# Designing a nanobody against a Magnetococcus cupin

The target was the Cupin 2 conserved barrel domain protein from Magnetococcus.

Target sequence: MVMIQRFEWPNQAAMEQEMRQLGCYPITYHYAPNSYFAPHTHGVDKIVGVVAGCFLLRLQGQRVELGPMQGVRVPALVRHDAEVVGEETVISVDALAVAGDFLG

Starting nanobody, numbered sequentially along its chain: QVQLVESGGGLVQAGDSLRVSCAGSGFTFRLAIMGWFRQAPGKEREFVASISQFGTTKYADSVRGRFTISRDNAESMMYLQMNSLKPEDTAVYYCAALIFRVTGGGKVKPEKYWGQGTQVTVSS

Co-folded model of the target and the binder:
Amino acid sequence: MVMIQRFEWPNQAAMEQEMRQLGCYPITYHYAPNSYFAPHTHGVDKIVGVVAGCFLLRLQGQRVELGPMQGVRVPALVRHDAEVVGEETVISVDALAVAGDFLG
Amino acid sequence: QVQLVESGGGLVQAGDSLRVSCAGSGFTFRLAIMGWFRQAPGKEREFVASISQFGTTKYADSVRGRFTISRDNAESMMYLQMNSLKPEDTAVYYCAALIFRVTGGGKVKPEKYWGQGTQVTVSS
Repeated sequence: MVMIQRFEWPNQAAMEQEMRQLGCYPITYHYAPNSYFAPHTHGVDKIVGVVAGCFLLRLQGQRVELGPMQGVRVPALVRHDAEVVGEETVISVDALAVAGDFLG
Repeated sequence: QVQLVESGGGLVQAGDSLRVSCAGSGFTFRLAIMGWFRQAPGKEREFVASISQFGTTKYADSVRGRFTISRDNAESMMYLQMNSLKPEDTAVYYCAALIFRVTGGGKVKPEKYWGQGTQVTVSS
């Protein structure tokens, strides 16, 4: 069973600070109700943190439902999809890794 | 101040195993990318292995399958288990840390830190 790495923060400022301390670059997005993000991958690690709304991700055979101030790591090259649950707009902070090793 | 202290080096026979350790202090260990480099006499320092802040490992081709990197974030320790040692593995082994500093304006600045090294000698 693959362990999903999850996060929880007291507020958005703490969320973004830890994302940066982990070497990631946070960007805030707004996703309307009924938004669906078809299966895809990223070449680098990503941390997804939800500020508002309910966001469902599926990865590695598992459902990960995120509410406010909750997050999940999507490892590099891991296939995932996502959707907005319910009628509230999702405010999501997506943080892609900017540097991953000692070579550069 | 950041300190990285290696231990566990020594003299072993070809085919033996040896475990080297690195103790980190002066930074939040779980947030850093940790790694091992080595330098043989007359050669440049070369990459051996790394383990990311998320637990993802990478290995140089010359050690893949023989060496295993691990970390214990609770104890602020990193390890390199070296199996099936060869004379070519003889080198000073250095602990390294890549620490992400958050500067004014929210910029992320990676900084590299090095330990003093531990000698590993593999005789035939």

All structures and outcomes here are in silico predictions from a model, not measurements.

## CDR3 and the target's Phe102

The first trial swapped A96W in CDR3, and the calculation disfavored it relative to the starting design, which remained the reference (the best design so far). Ala96 had rested against the target's Phe102. Tryptophan kept that contact and reached the target's Leu103, but the binder's framework residue Phe37 lost touch with Phe102. The large ring probably crowded a site that several binder residues shared.

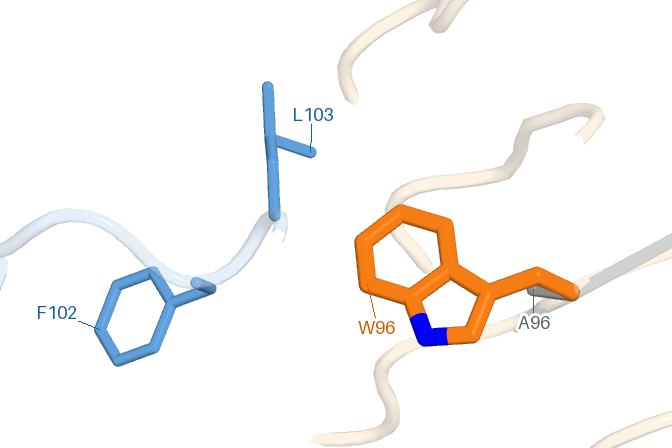
A96W beside the target's Phe102 and Leu103, with the old side chain gray, the new one orange and target residues blue. Here and below, any dashes link polar atoms that lie close in one sampled model; a bond that most other predictions lack is treated as absent in the text.

The CDR3 swap K112Y made no appreciable difference to predicted binding and was not kept. Lysine and tyrosine both lay against the target's Phe102, suggesting that an aliphatic chain or a ring could cover it about equally well.

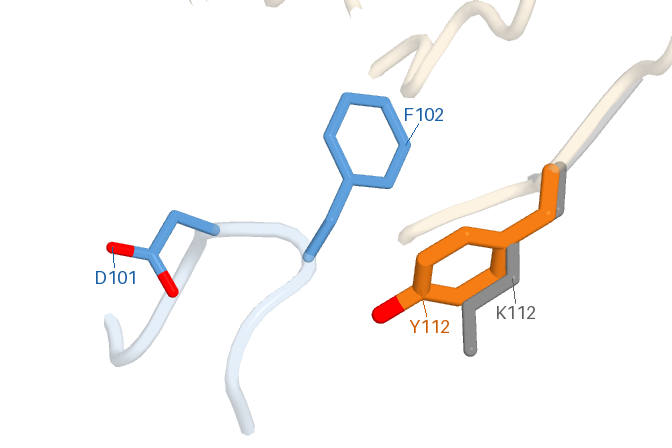
K112Y near the target's Asp101 and Phe102.

## CDR3 and the target's helix

V102M, further along the binder's CDR3, gave a predicted loss. Methionine touched the same helical target residues as valine, Arg20 and Gln21, so the contacts alone did not explain the decline.

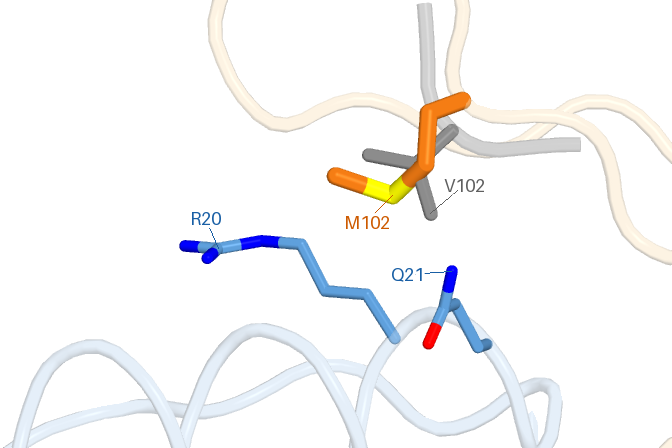
V102M with the target's Arg20 and Gln21.

With V102D, the nanobody was again a poorer predicted binder than the reference. Aspartate traded valine's packing for a salt bridge to the target's Arg20, while the binder's Phe100 picked up the target's Gln21. Charged groups pay to shed water, so a salt bridge need not be a net gain. Both trials suggested that a compact, nonpolar side chain suited this spot, and valine stayed.

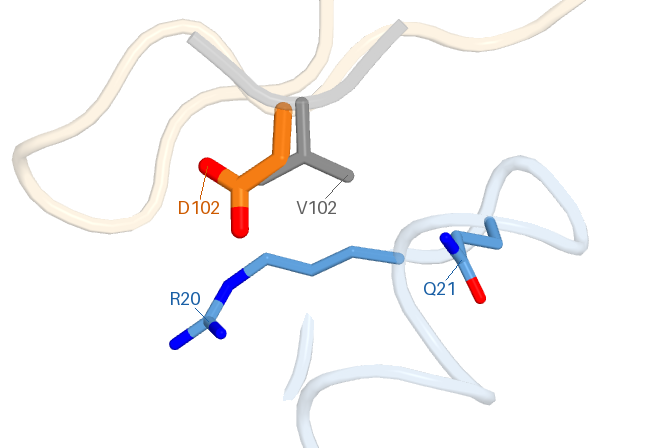
V102D with the target's Arg20 and Gln21.

## The base of CDR3 and the CDR2 loop

A97R, at the base of CDR3, made the design far less likely to bind, by the model. Ala97 had only grazed the target's Phe102, and the arginine variant could not be placed reliably on the target. With so little direct contact to lose, the long side chain may have disturbed the nanobody's own loop.

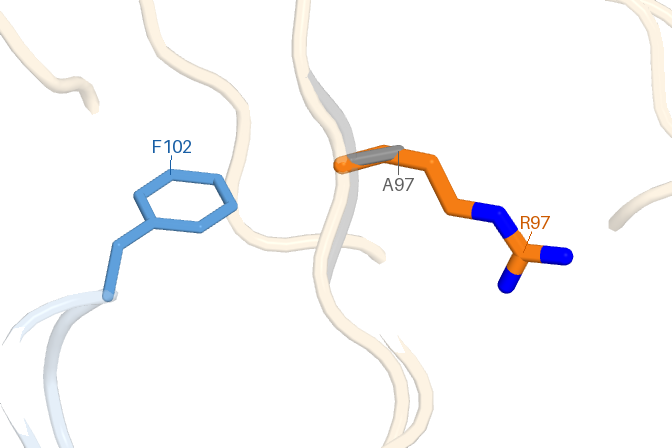
A97R overlaid on the reference pose, near the target's Phe102.

In CDR2, F54R brought a large predicted loss. Phe54 had nestled against the target's Leu22, Asp45, Ile47 and Arg73, with its backbone hydrogen-bonded to the target's Gln5. The model found no convincing arrangement for the variant. A flexible, charged chain was presumably a poor substitute for a ring in this partly hydrophobic site.

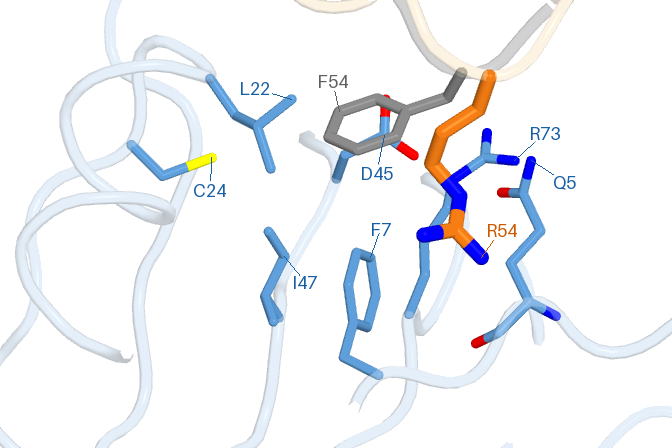
F54R overlaid on the reference pose, among the target's Gln5, Phe7, Leu22, Cys24, Asp45, Ile47 and Arg73.

The nearby swap T56D was favored by the calculation and became the reference. Threonine's hydrogen bond to the target's Arg73 gave way to a salt bridge, and the binder's Val108 gained contacts with the target's Gly23 and Val98. The aspartate also sat close to the target's Asp45, but the attraction to Arg73 apparently outweighed that repulsion.

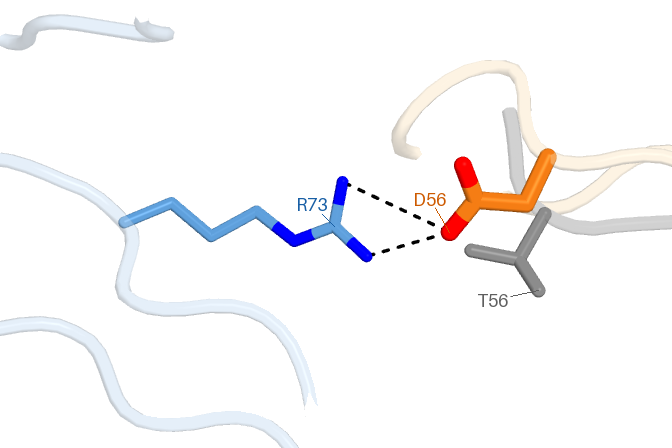
T56D facing the target's Arg73.

A97Y, made on this new reference, was strongly disfavored by the calculation. Like alanine, tyrosine merely brushed the target's Phe102, and the binder's neighboring Leu98 lost contact with the target's Asp101. As with arginine, the likely problem was bulk where CDR3 needed a small residue to hold its shape.

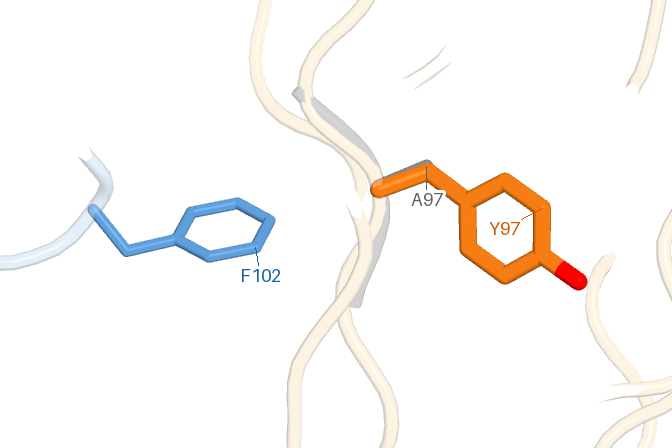
A97Y near the target's Phe102.

The F54E variant was expected to be a much weaker binder. No dependable pose emerged to replace the one in which Phe54 met the target's Leu22, Asp45, Ile47 and Arg73. Charges of both signs had now fared badly here, suggesting that the ring's packing mattered more than any chance of pairing with Asp45 or Arg73.

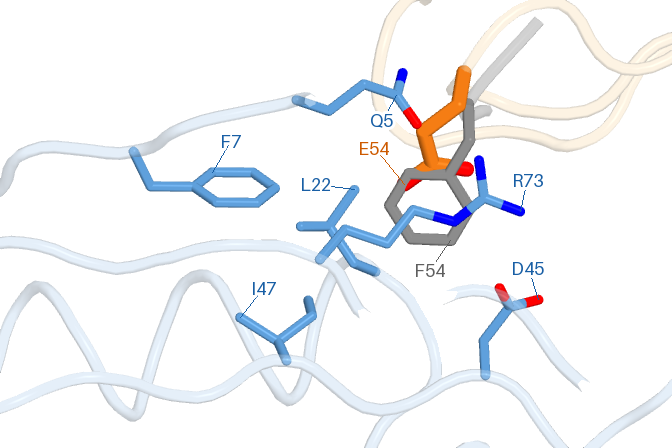
F54E overlaid on the reference pose, among the target's Gln5, Phe7, Leu22, Asp45, Ile47 and Arg73.

## Around the target's Leu22 and Arg73

F100Q in CDR3 produced a steep predicted loss. Phe100 had covered the target's Leu22 and Gly23, whereas glutamine met only the target's Gln21. The binder's Val108 also lost the target's Gly23 and Val98, although its Leu31 gained a contact with the target's Glu18. The aromatic ring seemed both to bury target surface and to support the rest of CDR3.

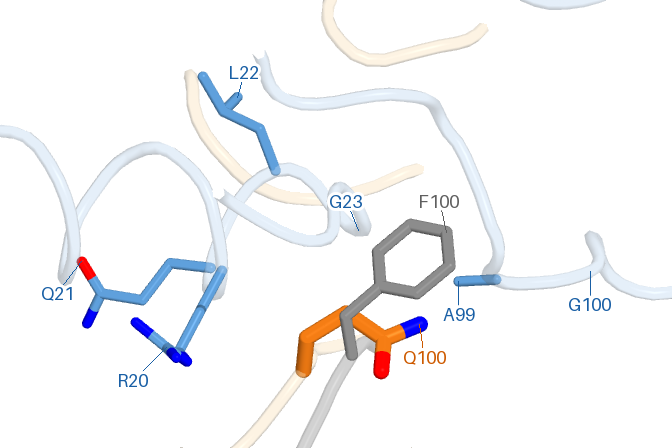
F100Q with the target's Arg20, Gln21, Leu22, Gly23, Ala99 and Gly100.

D56F left the nanobody far less likely to bind, by the model. The salt bridge to the target's Arg73 disappeared, and phenylalanine found no lasting partner. The binder's Phe54 also shifted from the target's Asp45 and Ile47 toward its Gln5 and Phe7. A short polar partner for Arg73 may therefore have helped seat CDR2.

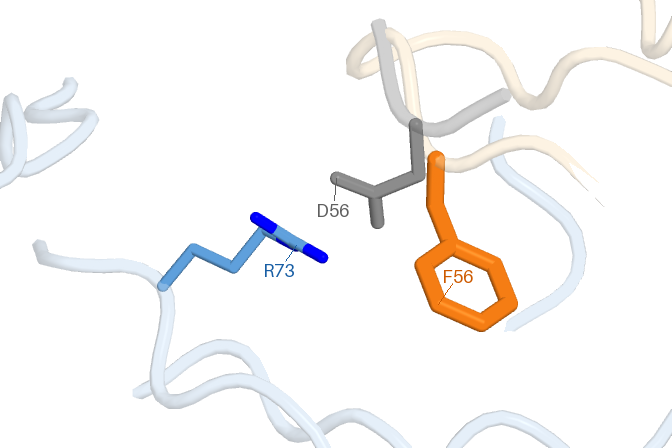
D56F near the target's Arg73.

## CDR1 and the target's helix

The CDR1 swap L31Y yielded a predicted gain and was carried forward with T56D as the reference. Leucine had touched the target's Gln21 and Leu22. Tyrosine kept both, extended the packing to the target's Glu18 and hydrogen-bonded to it. The binder's Arg30 lost its salt bridge with Glu18, but a side chain combining a ring with a hydroxyl apparently more than compensated.

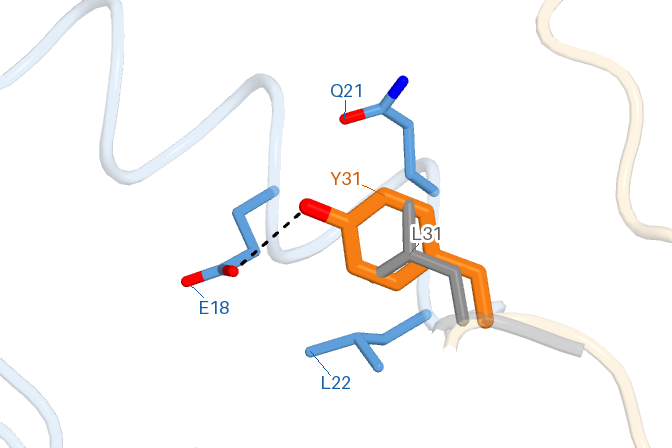
L31Y against the target's Glu18, Gln21 and Leu22.

Y31R made a poorer predicted binder, so tyrosine was retained. Arginine still lay along the target's Gln21 and Leu22 and hydrogen-bonded to Gln21, but it gave up tyrosine's contacts with the target's Glu18. The binder's Arg30 regained its salt bridge there, again suggesting that this bridge was worth less than tyrosine's fit.

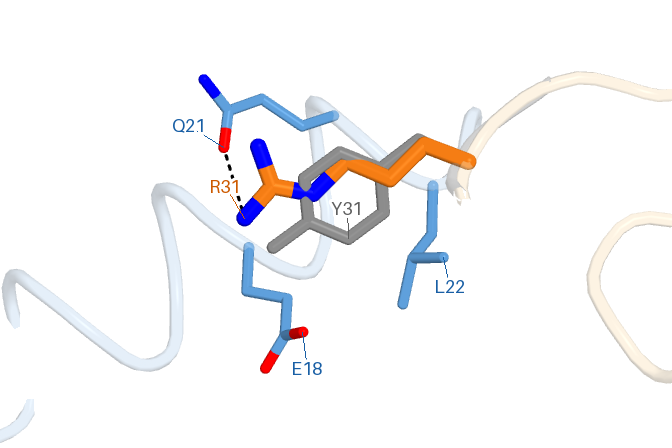
Y31R against the target's Glu18, Gln21 and Leu22.

## CDR2 against the target's strands and terminal loop

F54I was heavily disfavored by the calculation. Isoleucine touched the target's Gln5 and Arg73, but lost the ring's contacts with Leu22, Asp45 and Ile47, along with the backbone hydrogen bond to Gln5. The binder's Asp56 no longer sat near the target's Asp45, and its Arg30 paired with the target's Glu18 again, yet these changes did not make up the loss. Hydrophobicity alone seemed insufficient.

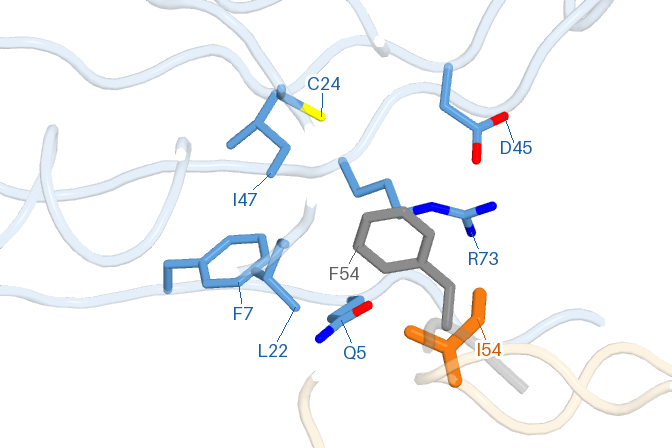
F54I among the target's Gln5, Phe7, Leu22, Cys24, Asp45, Ile47 and Arg73.

S50N in CDR2 left predicted binding essentially level, and the reference stood. Serine had touched the target's Phe102, while asparagine instead hydrogen-bonded to the backbone of the target's Leu103. Meanwhile, the binder's Leu98 lost the target's Asp101, and its Lys112 lost a hydrogen bond to the Phe102 backbone. These changes may simply have canceled out.

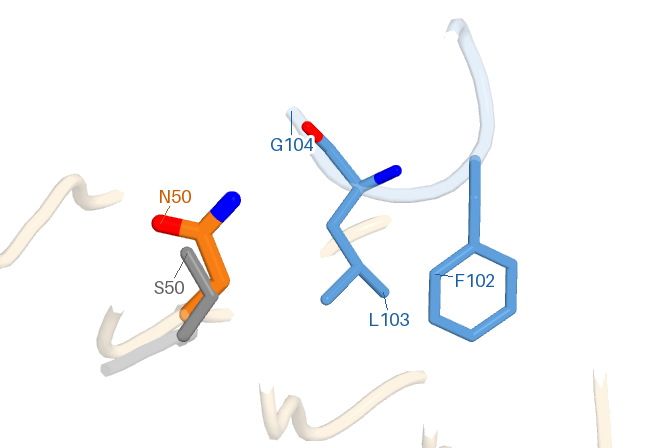
S50N beside the target's Phe102, Leu103 and Gly104.

With F54L, the design was expected to be a far weaker binder. Leucine preserved the backbone hydrogen bond to the target's Gln5 and touched its Gln5, Phe7 and Arg73, but missed Leu22, Asp45 and Ile47. The binder's Phe100 lost the target's Leu22 as well. Together, the swaps at position 54 suggested that the site needed phenylalanine's broad, flat shape.

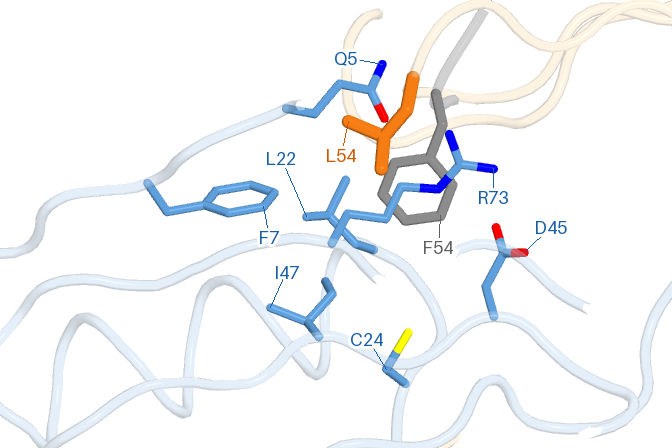
F54L among the target's Gln5, Phe7, Leu22, Cys24, Asp45, Ile47 and Arg73.

## The whole interface

The best design carried T56D and L31Y. It was a far better predicted binder than the starting nanobody, and its interface was modelled with confidence.

Final sequence: QVQLVESGGGLVQAGDSLRVSCAGSGFTFRYAIMGWFRQAPGKEREFVASISQFGDTKYADSVRGRFTISRDNAESMMYLQMNSLKPEDTAVYYCAALIFRVTGGGKVKPEKYWGQGTQVTVSS

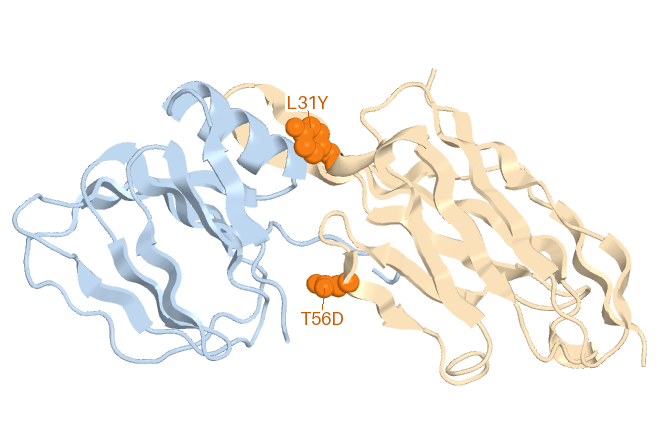
The final complex, with the target pale blue, the binder pale orange and the side chains that differ from the start as orange spheres.

Against the target's helix, the predictions favored aromatic side chains: Tyr31 spanning Glu18, Gln21 and Leu22, and Phe100 covering Leu22, Gly23 and Val98. Beside the target's Arg20, the binder's compact Val102 was preferred to a longer or an acidic residue.

In CDR2, they favored Phe54 lodged among the target's Leu22, Asp45, Ile47 and Arg73, with the short, acidic Asp56 pairing with Arg73. Charged or aliphatic residues at 54, and phenylalanine at 56, were the choices to avoid.

The target's Phe102 was cradled by the binder's Ile33, Phe37, Ser50, Ala96, Leu98 and Lys112. Positions 50 and 112 each tolerated the swap tried, but the predictions favored keeping 96 and its neighbor 97 small. Throughout, they favored new contacts that preserved the surrounding packing over those made at its expense.